Client: The target is an HTH gntR-type domain-containing protein from Streptosporangiales.

Target sequence: MIDRESYTPVHQQVADILRARIDQGELAPGEKLASEGRLAQEFEVGRDTIRDAIAVLRAEGRIVTERRVGSWVREPRQLVPVDVVGPARVTAHIPSPEERRRLGVGQGVAVLRVEREGQEPMLLAGDRAVLVIPGA

Starting minibinder: SKPPTRVRLFPQEGYTPTLTLTEKEDGSYDLEPELTDKDGNVLPADQIEVYWEDGILIIRQVPV

Co-folded model of the target and the binder:
């Protein structure tokens, strides 16, 4: 239930509810989400709020969106371990549409940039990779 | 002898988490998370959330 007196932003509360539905299996992997309009009616919020909530879940890799078609609960994937050894700087960002097309990642999928001295930056799909850091 | 740490970072539109791995004298690494807004400002440390989920260290923005 949305609590408008909470310190948590409304879009984050919507995202938390939908995340729980996904994690608990109420929304199954591969299931299509209701439209933004229907979700807005259900939660009694504006469409921009739903869009922001979906963006949170998409960045987490829980939802994928196909433009002009809809959004779906992402099928579970085995995370690929990626060793990061040595001093490094890892930055996570949501790619621009041009970067998304060039890199072949889904809409809203984060890209991890791993920078290490003397090496070219490594780019990883954030919904498929888990960083493995020895001795941390 | 420590087990390796598994980490995932989750950006939000307008916010960029960064994780810096700094080598310590004993060969291990300090993990230094940082959050930057869309204008490039480094946000206060209490706006970044670091927690464990299913054996993975999760780094994201604290809900605001």
């Amino acid at each position: 239930m949305i609590d408008r007196e909470s310190y948590t932003p409304v879009h984050q509360q919507v995202a938390d509810i939908l995340r729980a539905r996904i994690d608990q299996g109420e929304l199954a992997p591969g299931e299509k989400l209701a439209s933004e309009g229907r979700l807005a009616q259900e939660f009694e919020v504006g469409r921009d709020t739903i869009r922001d909530a979906i963006a949170v879940l998409r960045a987490e890799g829980r939802i994928v969106t196909e433009r002009r078609v809809g959004s779906w609960v992402r099928e579970p994937r085995q995370l690929v371990p990626v060793d990061v050894v040595g001093p490094a700087r890892v930055t996570a960002h949501i790619p621009s549409p041009e970067e998304r097309r060039r890199l072949g990642v889904g809409q809203g999928v984060a890209v991890l940039r791993v920078e290490r001295e003397g090496q070219e930056p490594m780019l990883l799909a954030g919904d498929r990779a888990v960083l493995v850091i020895p001795g941390a | 002898s420590k087990p390796p740490t598994r980490v995932r970072l989750f950006p939000q539109e307008g916010y960029t988490p960064t994780l810096t791995l700094t080598e310590k004298e004993d060969g291990s690494y300090d993990l230094e998370p940082e959050l930057t807004d869309k204008d490039g400002n480094v946000l206060p440390a209490d706006q970044i959330e670091v927690y464990w989920e299913d054996g993975i260290l999760i780094i994201r923005q604290v809900p605001v």

Consultant: All structures and binding outcomes here are predictions, with no experimental measurement behind them.

Client: What does Thr18Asp/Val64Trp do to the starting binder?

Consultant: Predicted affinity is far lower. In the parent, Thr18 on strand 2 rests against target Arg89, while the terminal Val64 only grazes target Tyr7, Thr8 and Pro9. The variant cannot be placed reliably on the target, so there are no new contacts to show which substitution is responsible. Neither is kept.

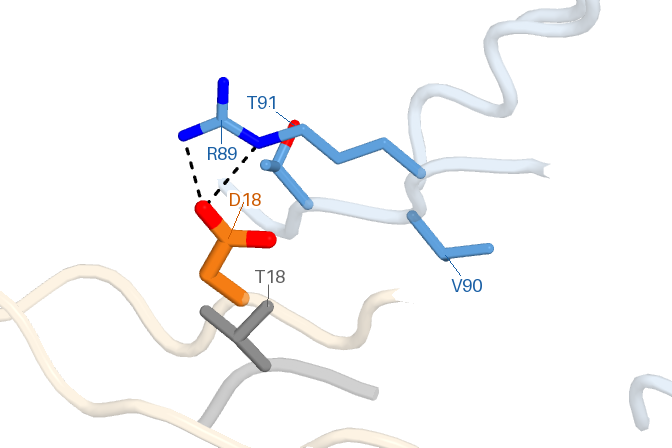
Binder Thr18Asp beside target Arg89, Val90 and Thr91, with the old side chain gray, the new one orange and target residues blue. In every panel, a dashed line is a polar contact in that particular model; only those that persist from model to model count as bonds in the text.

Client: How about Arg8His/Thr20Asp?

Consultant: This variant is predicted to bind worse, and is dropped. Binder Arg8, on strand 1, lies against target Leu79 and Val130 and hydrogen-bonds to the Gly126 backbone. Histidine keeps that bond and adds one to target Ala129, but shifts its packing to Leu112 and Gly126. On strand 2, Asp20 turns a faint contact into a salt bridge with target Arg89. Losses elsewhere, including binder Leu9 against target Ala92, may outweigh these gains.

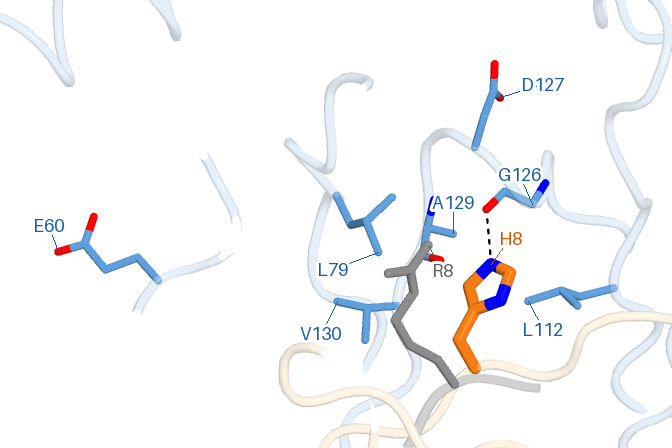
Binder Arg8His among target Leu79, Leu112, Gly126, Ala129 and Val130.

Client: And Arg8Asn/Glu53Thr?

Consultant: It comes out about level in the prediction, so the parent stays. Binder Asn8 trades arginine's contacts for a hydrogen bond to the backbone of target Ala129. On strand 4, Thr53 gives up a salt bridge with target Arg62 but also removes a negative charge near target Asp23. Those effects may offset each other.

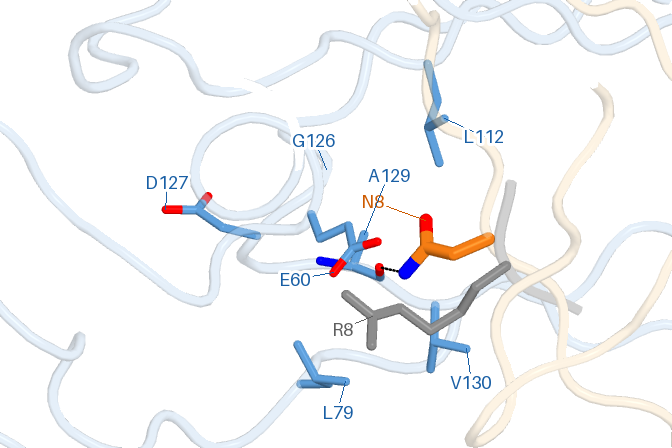
Binder Arg8Asn with target Leu79, Gly126, Ala129 and Val130.

Client: What happens with Thr16Ile?

Consultant: It is expected to be a weaker binder and is set aside. This strand 2 position only brushes target Ala92 with either side chain, so its own contacts explain little. Binder Leu9 and Pro11 lose touch with target Ala92 and His93 respectively, which suggests that isoleucine disturbs the fit nearby.

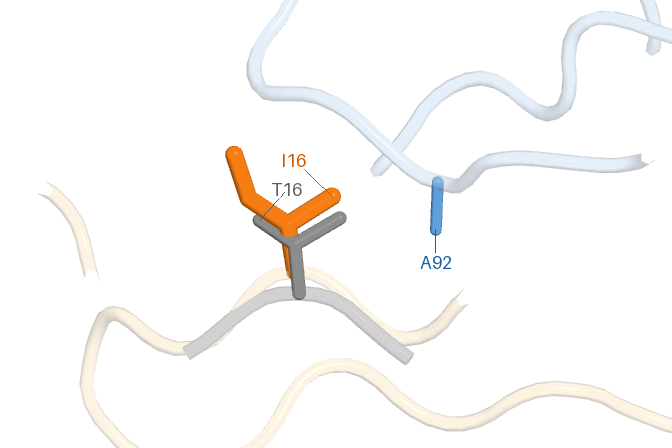
Binder Thr16Ile near target Ala92, with the old binder laid onto the new pose.

Client: What about Leu19Trp?

Consultant: The variant comes out behind in the prediction, so leucine stays. This strand 2 residue hydrogen-bonds to target Val90, backbone to backbone, before and after. Binder Val7 and Leu9 gain contacts, but binder Pro11 loses those with target Ala92 and His93. The bulky indole may rearrange its neighbours without adding a useful contact of its own.

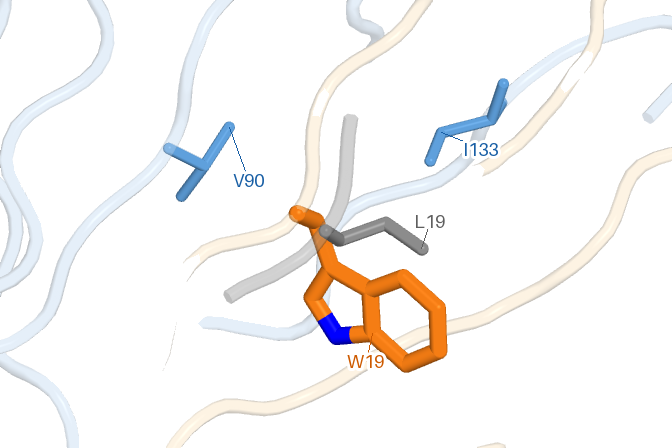
Binder Leu19Trp beside target Val90 and Ile133.

Client: How does Phe10Asn/Val64Leu fare?

Consultant: Predicted affinity is lower, and the parent is retained. Binder Phe10 on strand 1 leans against target Glu60, whereas the smaller, polar asparagine finds no lasting partner. Neither does Leu64 at the binder's tail. Losing the aromatic surface is a plausible cause, though the paired substitutions leave that open.

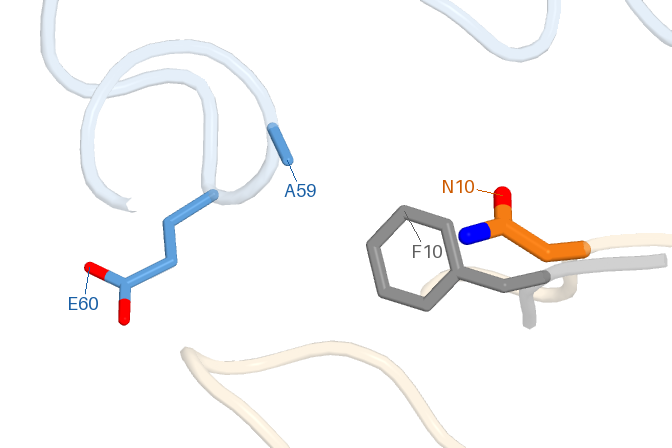
Binder Phe10Asn next to target Ala59 and Glu60.

Client: What does Glu23Pro do?

Consultant: It is predicted to bind better and becomes the parent. Glu23, on binder strand 2, hardly reaches target Pro87, while proline nestles against both Gly86 and Pro87. A compact nonpolar ring probably suits this uncharged target loop better than a flexible carboxylate. The gain comes even though binder Tyr29 loses its contact with target Pro87 and its backbone hydrogen bond with Gly135.

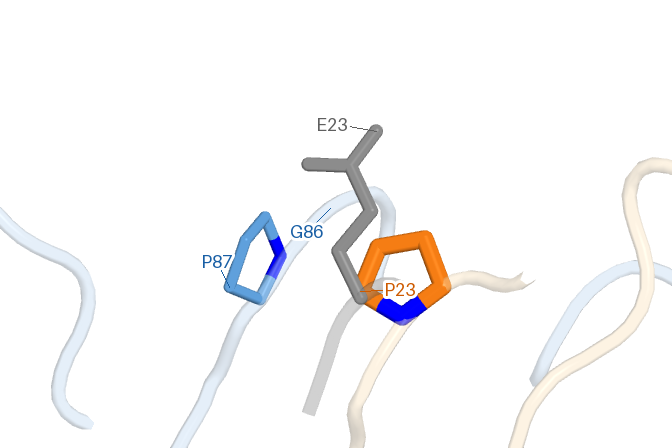
Binder Glu23Pro at target Gly86 and Pro87.

Client: On that parent, what about Arg6Glu?

Consultant: Predicted affinity is essentially unchanged, and the substitution is not adopted. Both side chains lie against target Val130 from binder strand 1. Since reversing the charge matters so little, that contact probably relies on the hydrocarbon part of the side chain.

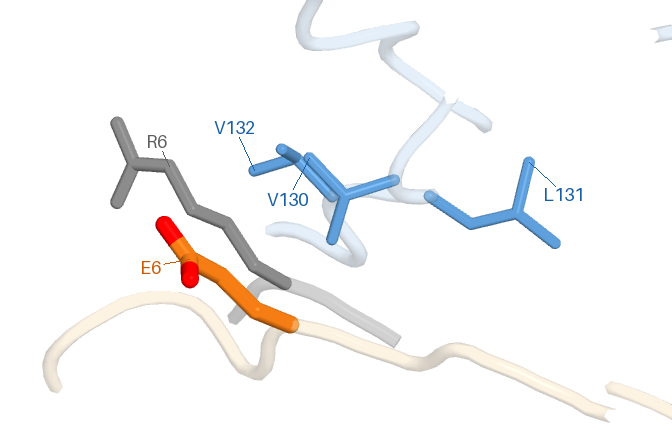
Binder Arg6Glu alongside target Val130, Leu131 and Val132.

Client: And Arg6Leu/Pro17Glu?

Consultant: This pair comes out ahead in the prediction, and both are carried forward. Leucine moves the contact at binder position 6 from target Val130 to Val132, another hydrophobic partner. On strand 2, Glu17 keeps the backbone hydrogen bond with target Ala92 but loses proline's packing there. Binder Leu9, Glu13 and Thr16 gain contacts with target Leu112, Ile94 and Thr91 respectively. Removing proline may let the strand settle, but this variant cannot divide the credit.

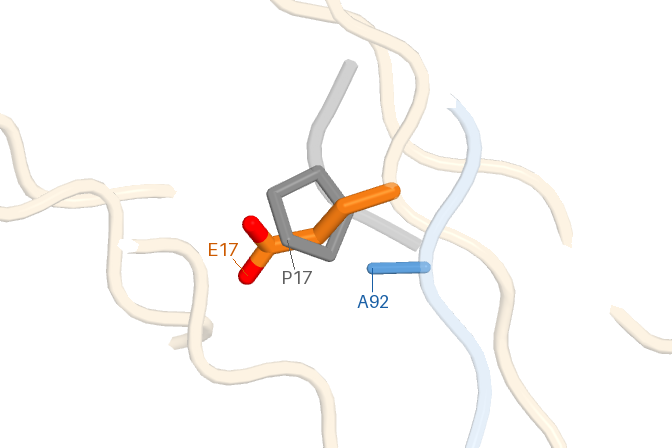
Binder Pro17Glu opposite target Ala92.

Client: What is the effect of Arg8Tyr?

Consultant: The prediction is for a weaker binder, so arginine stays. Tyrosine keeps the hydrogen bond to target Gly126, but loses one to the target Glu60 backbone, along with the packing against Leu79 and Val130. The asparagine variant also lacks that packing yet holds level, so its loss is not a full explanation. Taken with the histidine variant, this hints that rings fit poorly here.

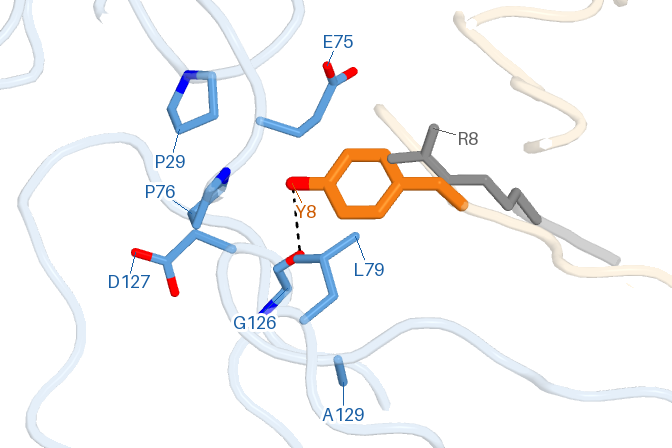
Binder Arg8Tyr among target Leu79, Gly126, Asp127 and Ala129.

Client: How does Leu6Arg/Leu35Val compare?

Consultant: It is predicted to bind about as well as the parent, which is retained. Binder Arg6 returns from target Val132 to Val130, and position 35 on strand 3 has no stable target contact either way. Restoring arginine at no evident cost points to Pro17Glu as the source of the earlier gain, though the accompanying Leu35Val makes that tentative.

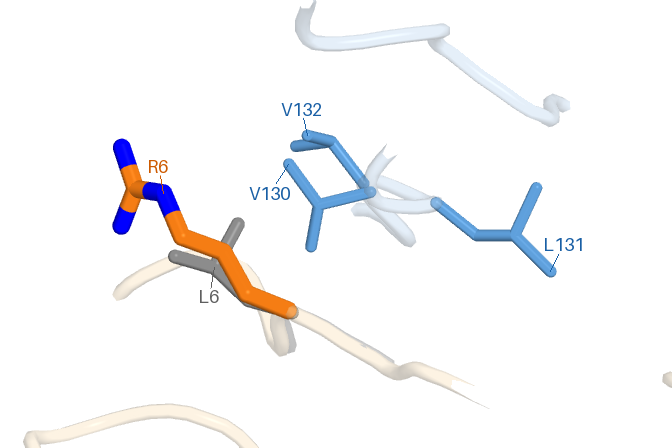
Binder Leu6Arg beside target Val130, Leu131 and Val132.

Client: What about Val7Tyr/Glu17Tyr?

Consultant: That is expected to be a much weaker binder, and neither substitution is kept. Both positions hold their backbone hydrogen bonds, to target Leu131 and Ala92 respectively. Tyr7, on binder strand 1, still meets target Ile133 and also reaches Ala136. Binder Leu9 and Thr16 lose contact with target Leu112 and Thr91, but this hardly explains so large a drop.

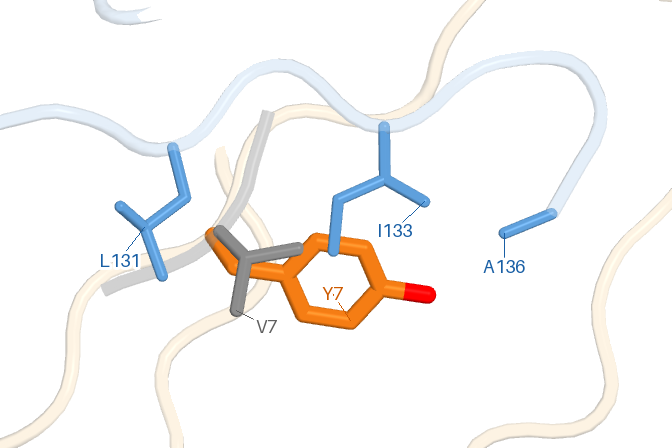
Binder Val7Tyr, from the paired variant, with target Leu131, Ile133 and Ala136.

Client: And Val7Tyr alone?

Consultant: Predicted affinity is lower, so valine stays. Tyrosine again adds target Ala136 to valine's contacts, while binder Arg8 and Phe10 both lose their hold on target Glu60. A small, beta-branched residue may seat this strand better than a large ring. The drop is less severe than with the pair, suggesting that Glu17Tyr adds its own penalty there.

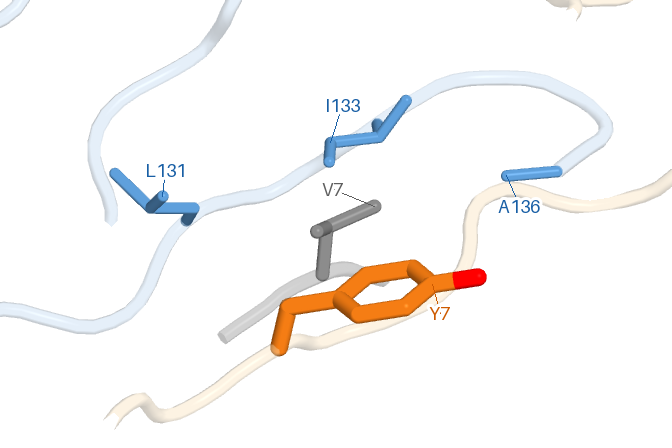
Binder Val7Tyr alone, with target Leu131, Ile133 and Ala136.

Client: What happens with Pro11Val?

Consultant: It is expected to be a stronger binder and takes over as the parent. In the loop after binder strand 1, proline touches target Ala92, His93 and Ala110, and valine keeps only Ala92 and His93. Contacts are lost elsewhere too, so they do not explain the gain. Valine may free the loop's backbone while preserving a small hydrophobic side chain.

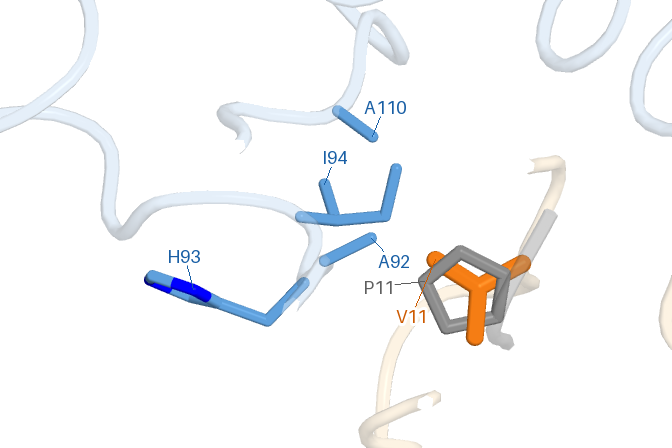
Binder Pro11Val near target Ala92, His93, Ile94 and Ala110.

Client: How does Thr18Asp do by itself?

Consultant: It falls far behind in the prediction and is discarded. Binder Thr18 lies against target Arg89 and Thr91 in the parent, while with aspartate no dependable binding arrangement emerges. This substitution could therefore account for the Thr18Asp/Val64Trp result as well. Threonine favors strands, whereas aspartate suits them poorly and is costly to shield from water, which may outweigh any attraction to target Arg89.

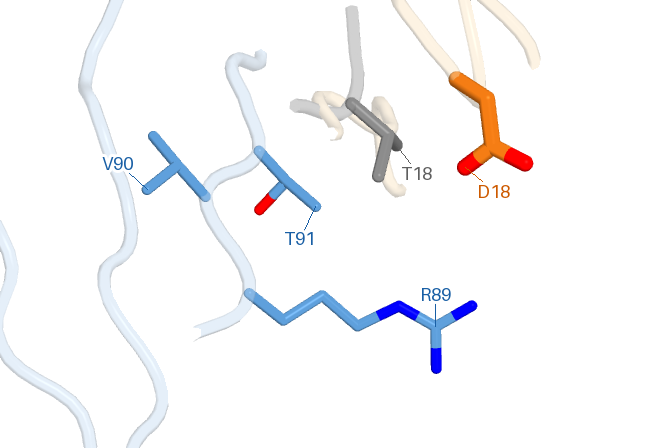
Binder Thr18Asp alone, beside target Arg89, Val90 and Thr91.

Client: And Glu53Asn?

Consultant: Predicted binding is much the same, so the parent stands. Asparagine only skims target Arg62, giving up glutamate's salt bridge but also its repulsion with target Asp23. As with threonine at this position, the two effects may roughly cancel.

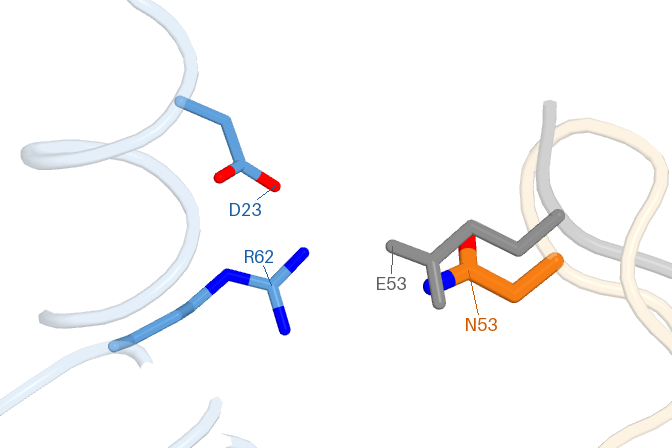
Binder Glu53Asn with target Asp23 and Arg62.

Client: Which design is best overall?

Consultant: The one carrying Arg6Leu/Pro11Val/Pro17Glu/Glu23Pro, which is predicted to bind far better than the starting minibinder.

Its sequence: SKPPTLVRLFVQEGYTETLTLTPKEDGSYDLEPELTDKDGNVLPADQIEVYWEDGILIIRQVPV

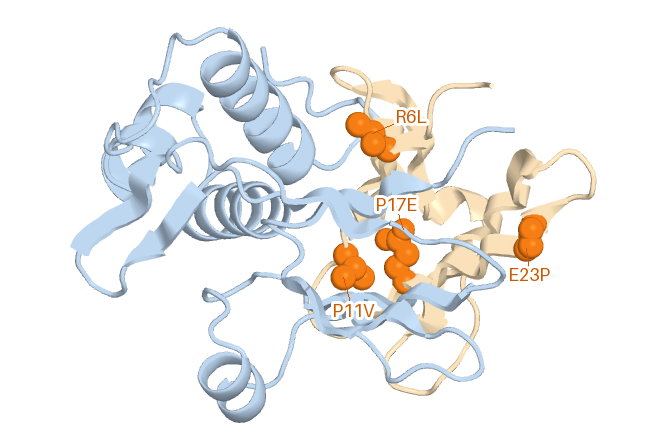
The whole final complex, with the target pale blue, the binder pale orange and the side chains that differ from the start as orange spheres.

Client: So what does this target want from a binder?

Consultant: The predictions favor two binder strands paired with the target's own through backbone hydrogen bonds. Binder Thr5 and Val7 pair with target Ile133 and Leu131, while binder Glu17, Leu19 and Leu21 pair with target Ala92, Val90 and Ala88. Hydrophobic packing accompanies this, with binder Leu9 against target Val90 and Ala92, and binder Leu21 against target Val84, Ala88 and Ile133, although no variant tests those two leucines.

Among the binder's side chains, they favor threonine at 18, proline at 23 against the target's Gly86 and Pro87, valine at 7 and 11, and leucine at 19. Glutamate at 17 and phenylalanine at 10 also look preferable, on evidence from paired substitutions only. Arginine serves well at 8, where asparagine may be tolerated. Positions 6 and 53 are permissive, accepting changes of charge.

They disfavor aspartate at binder position 18 most clearly, along with isoleucine at 16 and large aromatic rings at 7, 8, 19 and probably 17. Extra contacts alone do not ensure higher predicted affinity, and the favored side chains seem to be those that let the paired strands sit comfortably.